# Editing an antibody Fv against a galactitol-specific IIB component

Target, the galactitol-specific IIB component of a bacterial phosphotransferase system: MKKYTVLVACGAGIATSTVVCERVENLLKDNSINAEVVQCKIAEVASRQEGADLIVSTTILPTTYSIPALSATSYITGIGMEALDQKIIDALNKTFVN

Starting Fv: VH: QITLKESGPTLVKPTQTLTLTCTVSGFSLTKAIINWIRQPPGKALEWLGVITVYGKTLYNAAFMSRLTITKDNSKNQVVLTMNNMDPVDTATYYCARIALITEADFFDYWGQGTLVTVSS VL: DIQMTQSPSSLSASVGDRVTITCKASQDIGYALAWYQQKPGKAPKLLIYDASTRYTGVPDRFSGSGYGTDFTFTISSLQPEDIATYFCQQSESDTPTFGQGTKLEIK

Modelled complex:
Amino acid sequence: MKKYTVLVACGAGIATSTVVCERVENLLKDNSINAEVVQCKIAEVASRQEGADLIVSTTILPTTYSIPALSATSYITGIGMEALDQKIIDALNKTFVN
Amino acid sequence: QITLKESGPTLVKPTQTLTLTCTVSGFSLTKAIINWIRQPPGKALEWLGVITVYGKTLYNAAFMSRLTITKDNSKNQVVLTMNNMDPVDTATYYCARIALITEADFFDYWGQGTLVTVSS
Amino acid sequence: DIQMTQSPSSLSASVGDRVTITCKASQDIGYALAWYQQKPGKAPKLLIYDASTRYTGVPDRFSGSGYGTDFTFTISSLQPEDIATYFCQQSESDTPTFGQGTKLEIK
């Protein structure tokens, strides 16, 4: 079984980004998705993307990357969290076509 | 209606353990990120640590060997424990919550603070 | 840790004056900066976040600007109730740090 890697990328706010990371971990576990969630800074995304399947970012990303990227704004504001949950699941299922 | 209030001893002897309680009202601790921040007399504020919505703690490296932050969501309480107090730890201690209006960690509501004096 | 250095440490101004306070970070913090007002014996109040955005309920006379390492806080027309200490705070690093403060007095 493939183990996915999800990067939770942050610009600032270590405590806020830690909460986003924990939400994503719980989501993937609750959906039986075999995944590792890695918390990192925006500056680290370029070097880490080759080994990863999805980016979930707490802020605006400076460029386009070679893997899908989603905004975590809903997890910060508390508005539309379930829709973001589904987008994350769909993004990983799309890479898991077989 | 959002309030935070620090309570605990105001005088502590050197080497003793300080325990402060932050009691919150007007919001749920299950959705809040609570920090402890202190201000020594005449000096800049110092961040001590944080407890997240899920109970994970992060501490200032300068204090982490002496700090424990815990919470009880049902009691609306966040507790700071700081071991081995020294006169240099004399400060006003605040609890504060993160605003959750941006990705950065900024503090929108603070308690009124409690002065803790450490002297023999 | 990222050091935050404010200038000046104190200042006196007249009602109606434009007041400017600066904050310099020891390394690049992007927009991750807030400004606070603290009156004697009281908790700080958040005024500006993300370097330039006013917090809810903050009067228009308070503003902030800057990016990277150099930040400016401005009161466009000083009012008597603005007597306080003002300080900045960065949120870029794992340990938030605060400026030492600028004490503002009315002449």

The site centres on the target's Gly11–Ala12–Gly13 loop and the following helix, which carries Ile14, Ala15, Thr16, Thr18, Val19 and Glu22. Lys41, Thr58, Thr59, Ile76 and Thr77 lie around it. Binder residues are labelled HC (heavy chain) or LC (light chain), unlabelled residues are the target's, and numbering is sequential along each chain. All structures and outcomes here are computed, and none is measured.

## 1. Round with LC S91D

If LC S91D is introduced, binding is predicted to stay about the same. This CDR-L3 position keeps its backbone hydrogen bond with Gly13, and the aspartate side chain also bonds to that glycine. However, the LC Glu92 backbone loses its bond to Lys41, possibly cancelling the gain. The starting Fv remains the working design.

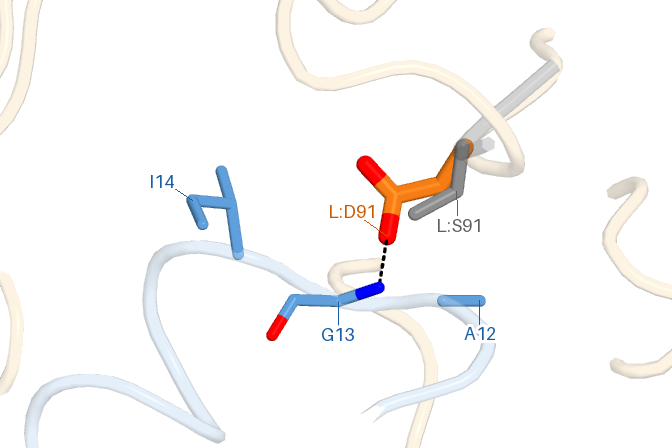
LC S91D beside target Ala12, Gly13 and Ile14, with the old side chain gray, the new one orange and target residues blue. The close-ups each come from a single predicted structure, whose polar contacts are dashed; the text follows the consensus of the predictions, so the two can differ.

## 2. Round with HC T52F

Set against the working design, HC T52F shows inferior predicted binding and is dropped. The CDR-H2 threonine rests against Val19 and hydrogen-bonds to Glu22. Phenylalanine may be too bulky here, but the variant cannot be placed reliably on the target.

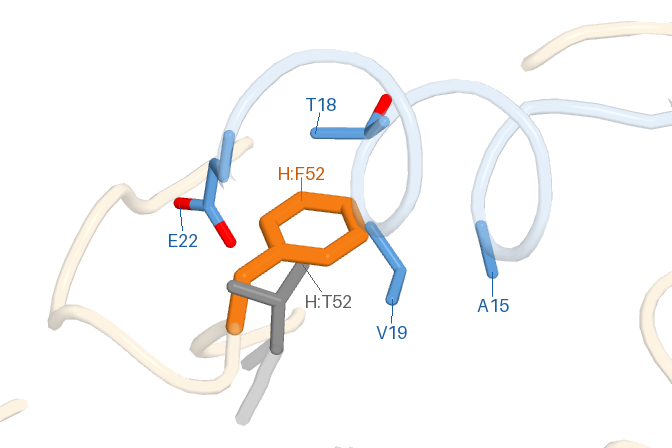
HC T52F with target Ala15, Thr18, Val19 and Glu22.

## 3. Round with HC V50G, Y54F and E103D

The variant carrying HC V50G, Y54F and E103D is a weaker predicted binder and is discarded. In the working design, HC Val50 contacts Ala15, HC Tyr54 contacts Glu22, and HC Glu103 in CDR-H3 hydrogen-bonds to the Gly11 and Ala12 backbone. Each edit trims a contacting side chain, but the new binding geometry is uncertain and none can be blamed alone.

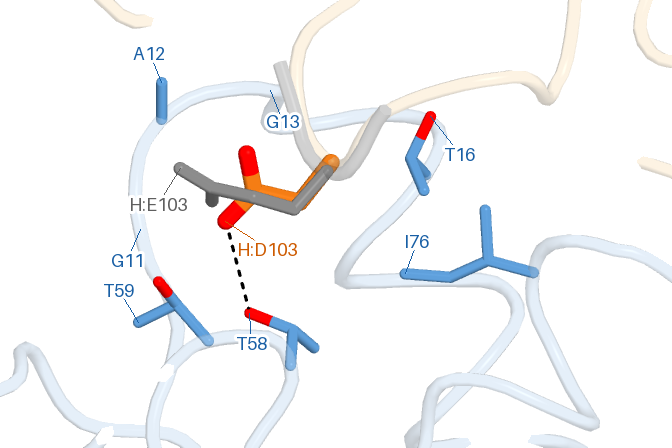
HC E103D with target Gly11, Ala12, Thr58 and Thr59.

## 4. Round with HC V53P

Following HC V53P, the Fv is expected to bind more tightly, and the edit joins the working design. Proline lies against Val19 just as valine does, so the contacts do not explain the gain. Its ring may stiffen CDR-H2 in a suitable shape.

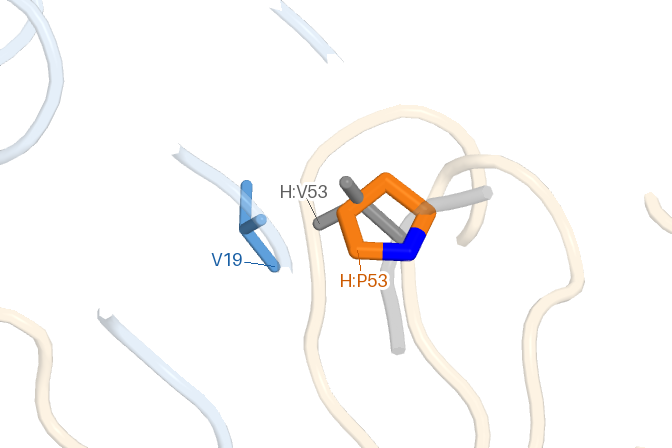
HC V53P beside target Val19.

## 5. Round with HC T52N, A104M and D105V

HC T52N, A104M and D105V together are predicted to come out far behind, and are rejected. HC Thr52 bonds to Glu22, and HC Ala104 only grazes the target. HC Asp105 hydrogen-bonds to Thr16 and to the backbone of Ile14, Ala15 and Thr16, at a helix start where exposed amides suit a carboxylate. Valine cannot do this, a plausible cause, although no dependable complex emerges and the edits are not separated.

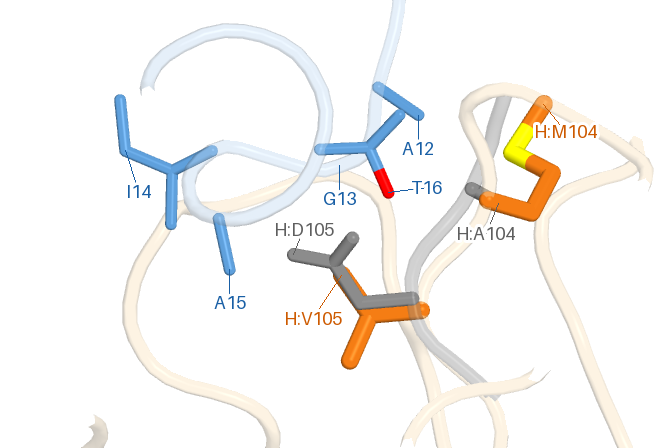
HC D105V and A104M, laid onto the earlier design's pose, with target Ala12 through Thr16.

## 6. Round with HC A104H

For HC A104H, the prediction is impaired binding, so alanine stays. Alanine brushes Ala12, Gly13 and Thr16, whereas histidine presses against Ala12 and the LC Ser91 backbone bond with Gly13 disappears. The larger ring may nudge the target loop away from CDR-L3.

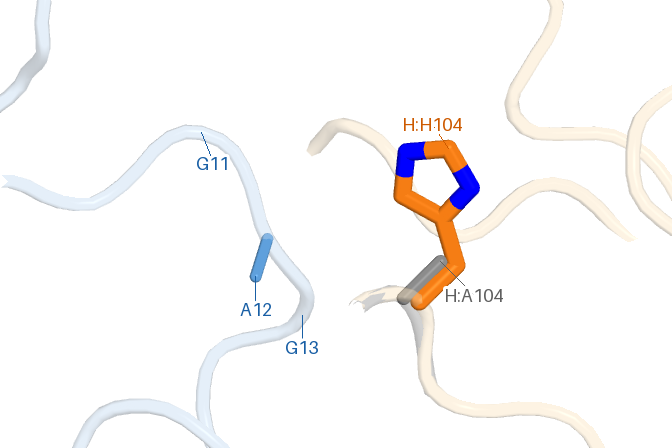
HC A104H with target Gly11, Ala12 and Gly13.

## 7. Round with HC E103S

If HC E103S is introduced, modelled binding stays about the same, and the working design is unchanged. Glutamate at this stage contacts Thr58 and Thr59 without its earlier hydrogen bonds, while serine reaches only Thr58. There may therefore be little to lose.

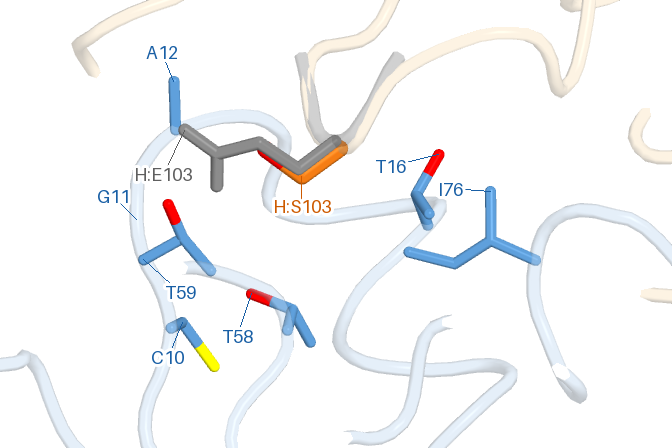
HC E103S with target Gly11, Ala12, Thr58 and Thr59.

## 8. Round with HC A104F

Compared with the working design, HC A104F has inferior computed binding and is set aside. Phenylalanine turns alanine's light touch into firm contact with Ala12. Gly13 gains a backbone bond with HC Glu103 but loses that with LC Ser91, as with histidine, suggesting too little room for a ring.

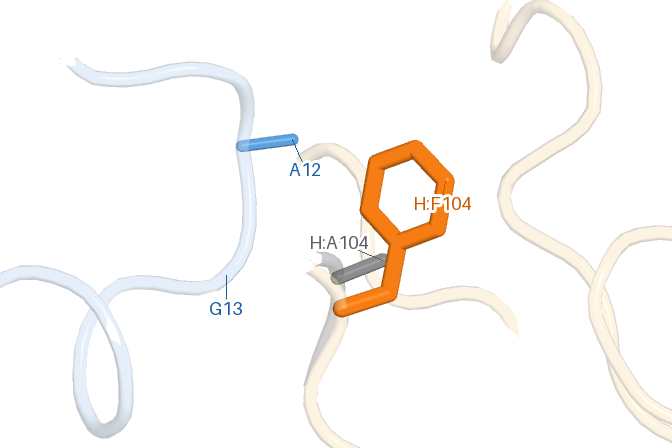
HC A104F beside target Ala12 and Gly13.

## 9. Round with HC T102F

As a variant of the working design, HC T102F is a far weaker predicted binder and is not kept. The CDR-H3 threonine scarcely reaches Ile76, while phenylalanine lies against Ile76 and Thr77. Elsewhere, HC Leu58 shifts from Ile14 to Thr18, so accommodating the ring may displace the Fv.

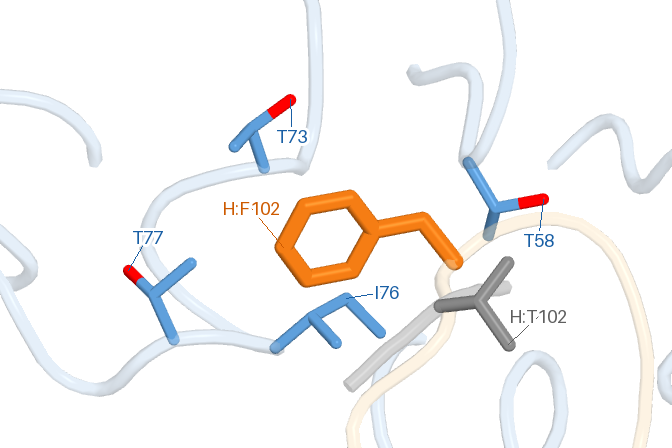
HC T102F with target Thr58, Thr73, Ile76 and Thr77.

## 10. Round with HC L58V

HC L58V is expected to fall behind the working design, so leucine stays. This CDR-H2 leucine makes nonpolar contact with Ile14, whereas the shorter valine only skims Ile14 and Thr18. A new contact between HC Thr52 and Thr18 apparently does not compensate.

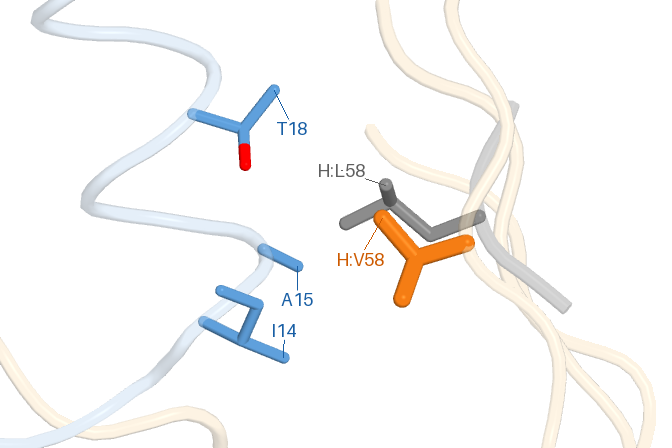
HC L58V with target Ile14, Ala15 and Thr18.

## 11. Round with HC T102L

Modelling HC T102L gives impaired binding, and threonine is retained. Its faint touch on Ile76 gives way to no lasting contact. HC Leu100 now meets Thr16 and HC Glu103 meets Ile76, but the bond between LC Ser91 and Gly13 is lost. Again, a larger hydrophobic residue here seems to disturb contacts elsewhere.

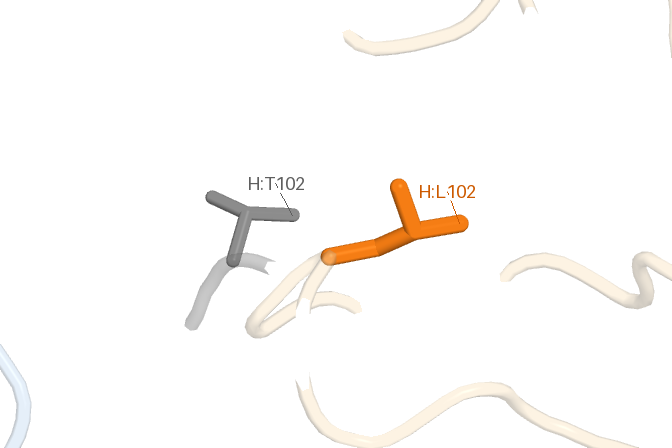
HC T102L, with no target residue near enough to be drawn.

## 12. Round with HC L100G

If HC L100G is introduced, binding is predicted to improve, and the edit is carried forward. Leucine makes marginal contact with Thr16 and Ile76, and glycine with Ile76 and Thr77. These contacts do not account for the gain, though glycine might let CDR-H3 settle more easily.

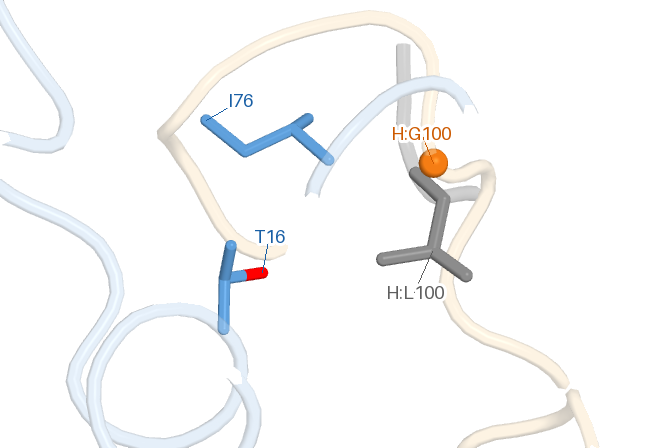
HC L100G with target Thr16 and Ile76.

## 13. Round with LC S91D, E92Y and P96L

Set against the working design, LC S91D, E92Y and P96L together show superior predicted binding, and all are adopted. LC Asp91 adds its side-chain bond to Gly13. LC Tyr92 keeps the backbone bond to Lys41 and also lies against that lysine, while neither residue at LC position 96 steadily contacts the target.

Elsewhere, HC Tyr54 reaches Val19 and the HC Glu103 backbone bonds to Thr16, but HC Leu58 and LC Asp94 leave Ile14. LC S91D alone is neutral in round 1, so its partners probably contribute, in unknown shares.

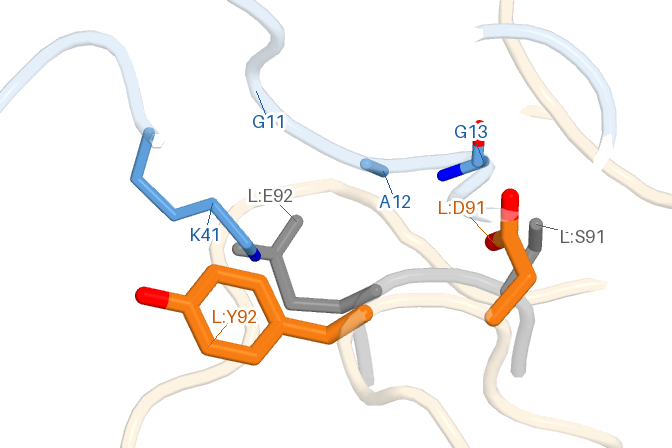
LC E92Y and S91D with target Gly11, Ala12, Gly13 and Lys41.

## 14. Round with HC T52D, G100R and F106I

Following HC T52D, G100R and F106I, the Fv is expected to bind more tightly, and all enter the working design. Arginine replaces glycine's glancing contact with a hydrogen bond to the Ile76 backbone. HC Asp52 stays against Val19 but trades the bond to Glu22 for a nearby like charge, normally a liability. HC position 106 has no stable contact before or after.

LC Tyr31 gains contact with Gly11 and LC Asp94 returns to Ile14, while HC Val50 slips from Ala15 and HC Pro53 from Val19. The gain belongs to the combination and need not mean that each edit helps.

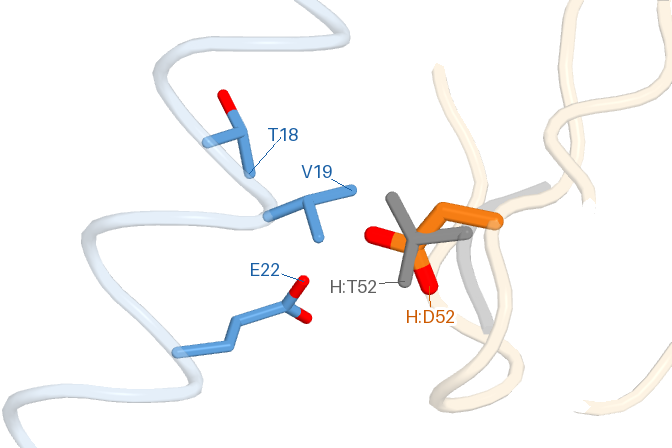
HC T52D with target Thr18, Val19 and Glu22.

## 15. Round with LC Y31L

LC Y31L is predicted to come out level with the working design, which keeps tyrosine. Leucine gives up the CDR-L1 contact with Gly11, while HC Val50 regains Ala15. Either the changes offset each other or the Gly11 contact may matter little.

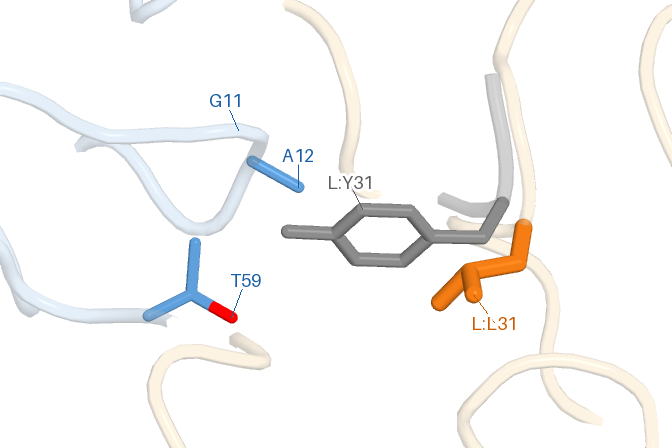
LC Y31L with target Gly11, Ala12 and Thr59.

## 16. Round with HC V50T, R100D and E103Q

For HC V50T, R100D and E103Q, the prediction is severely impaired binding, and none is kept. Beforehand, HC Val50 grazes Ala15, HC Arg100 bonds to Ile76, and HC Glu103 bonds to Thr58 and the Gly11 and Ala12 backbone. Reversing one charge and removing another could disrupt these bonds, but the variant's placement is unresolved and the effects cannot be separated.

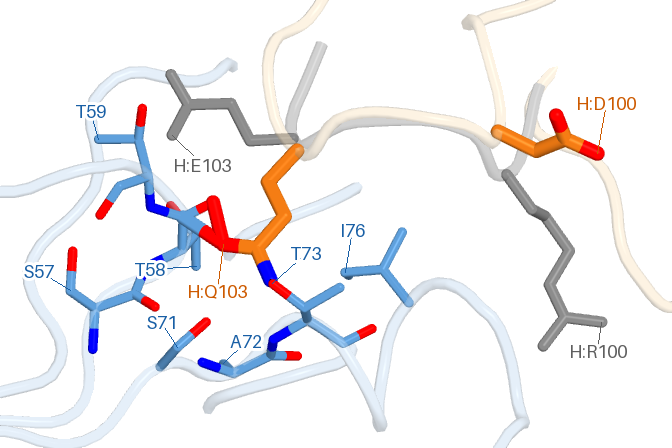
HC E103Q and R100D with target Thr58, Thr59 and Ile76.

## The final design and what the target favors

The best design, from round 14, carries HC T52D, V53P, L100R and F106I with LC S91D, E92Y and P96L. Its predicted binding is far better than that of the starting Fv, and its interface is modelled with confidence.

Final Fv: VH: QITLKESGPTLVKPTQTLTLTCTVSGFSLTKAIINWIRQPPGKALEWLGVIDPYGKTLYNAAFMSRLTITKDNSKNQVVLTMNNMDPVDTATYYCARIARITEADIFDYWGQGTLVTVSS VL: DIQMTQSPSSLSASVGDRVTITCKASQDIGYALAWYQQKPGKAPKLLIYDASTRYTGVPDRFSGSGYGTDFTFTISSLQPEDIATYFCQQDYSDTLTFGQGTKLEIK

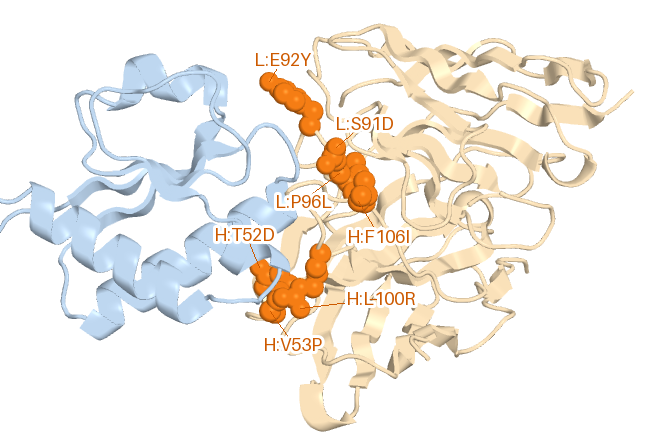
The final complex, with the target pale blue, the binder pale orange and side chains that differ from the start as orange spheres.

The predictions favor hydrogen bonds to the target backbone from Gly11 to Thr16, supplied by HC Asp105, HC Glu103 and LC Asp91, although serine is tolerated at HC position 103 in an earlier design. Around this core, nonpolar HC Ile33 covers Ala15 and Val19, and HC Tyr54 and HC Lys56 meet Glu22. Proline at HC position 53 and glycine at HC position 100 each help alone, whereas HC Arg100, HC Asp52 and LC Tyr92 are supported only in combinations.

The predictions disfavor bulky replacements at HC positions 52, 102 and 104, shortening HC Leu58, and combinations that remove the charges of HC Asp105, or of HC Arg100 and HC Glu103. Added bulk is best avoided where it costs existing contacts at the target's loop and helix start.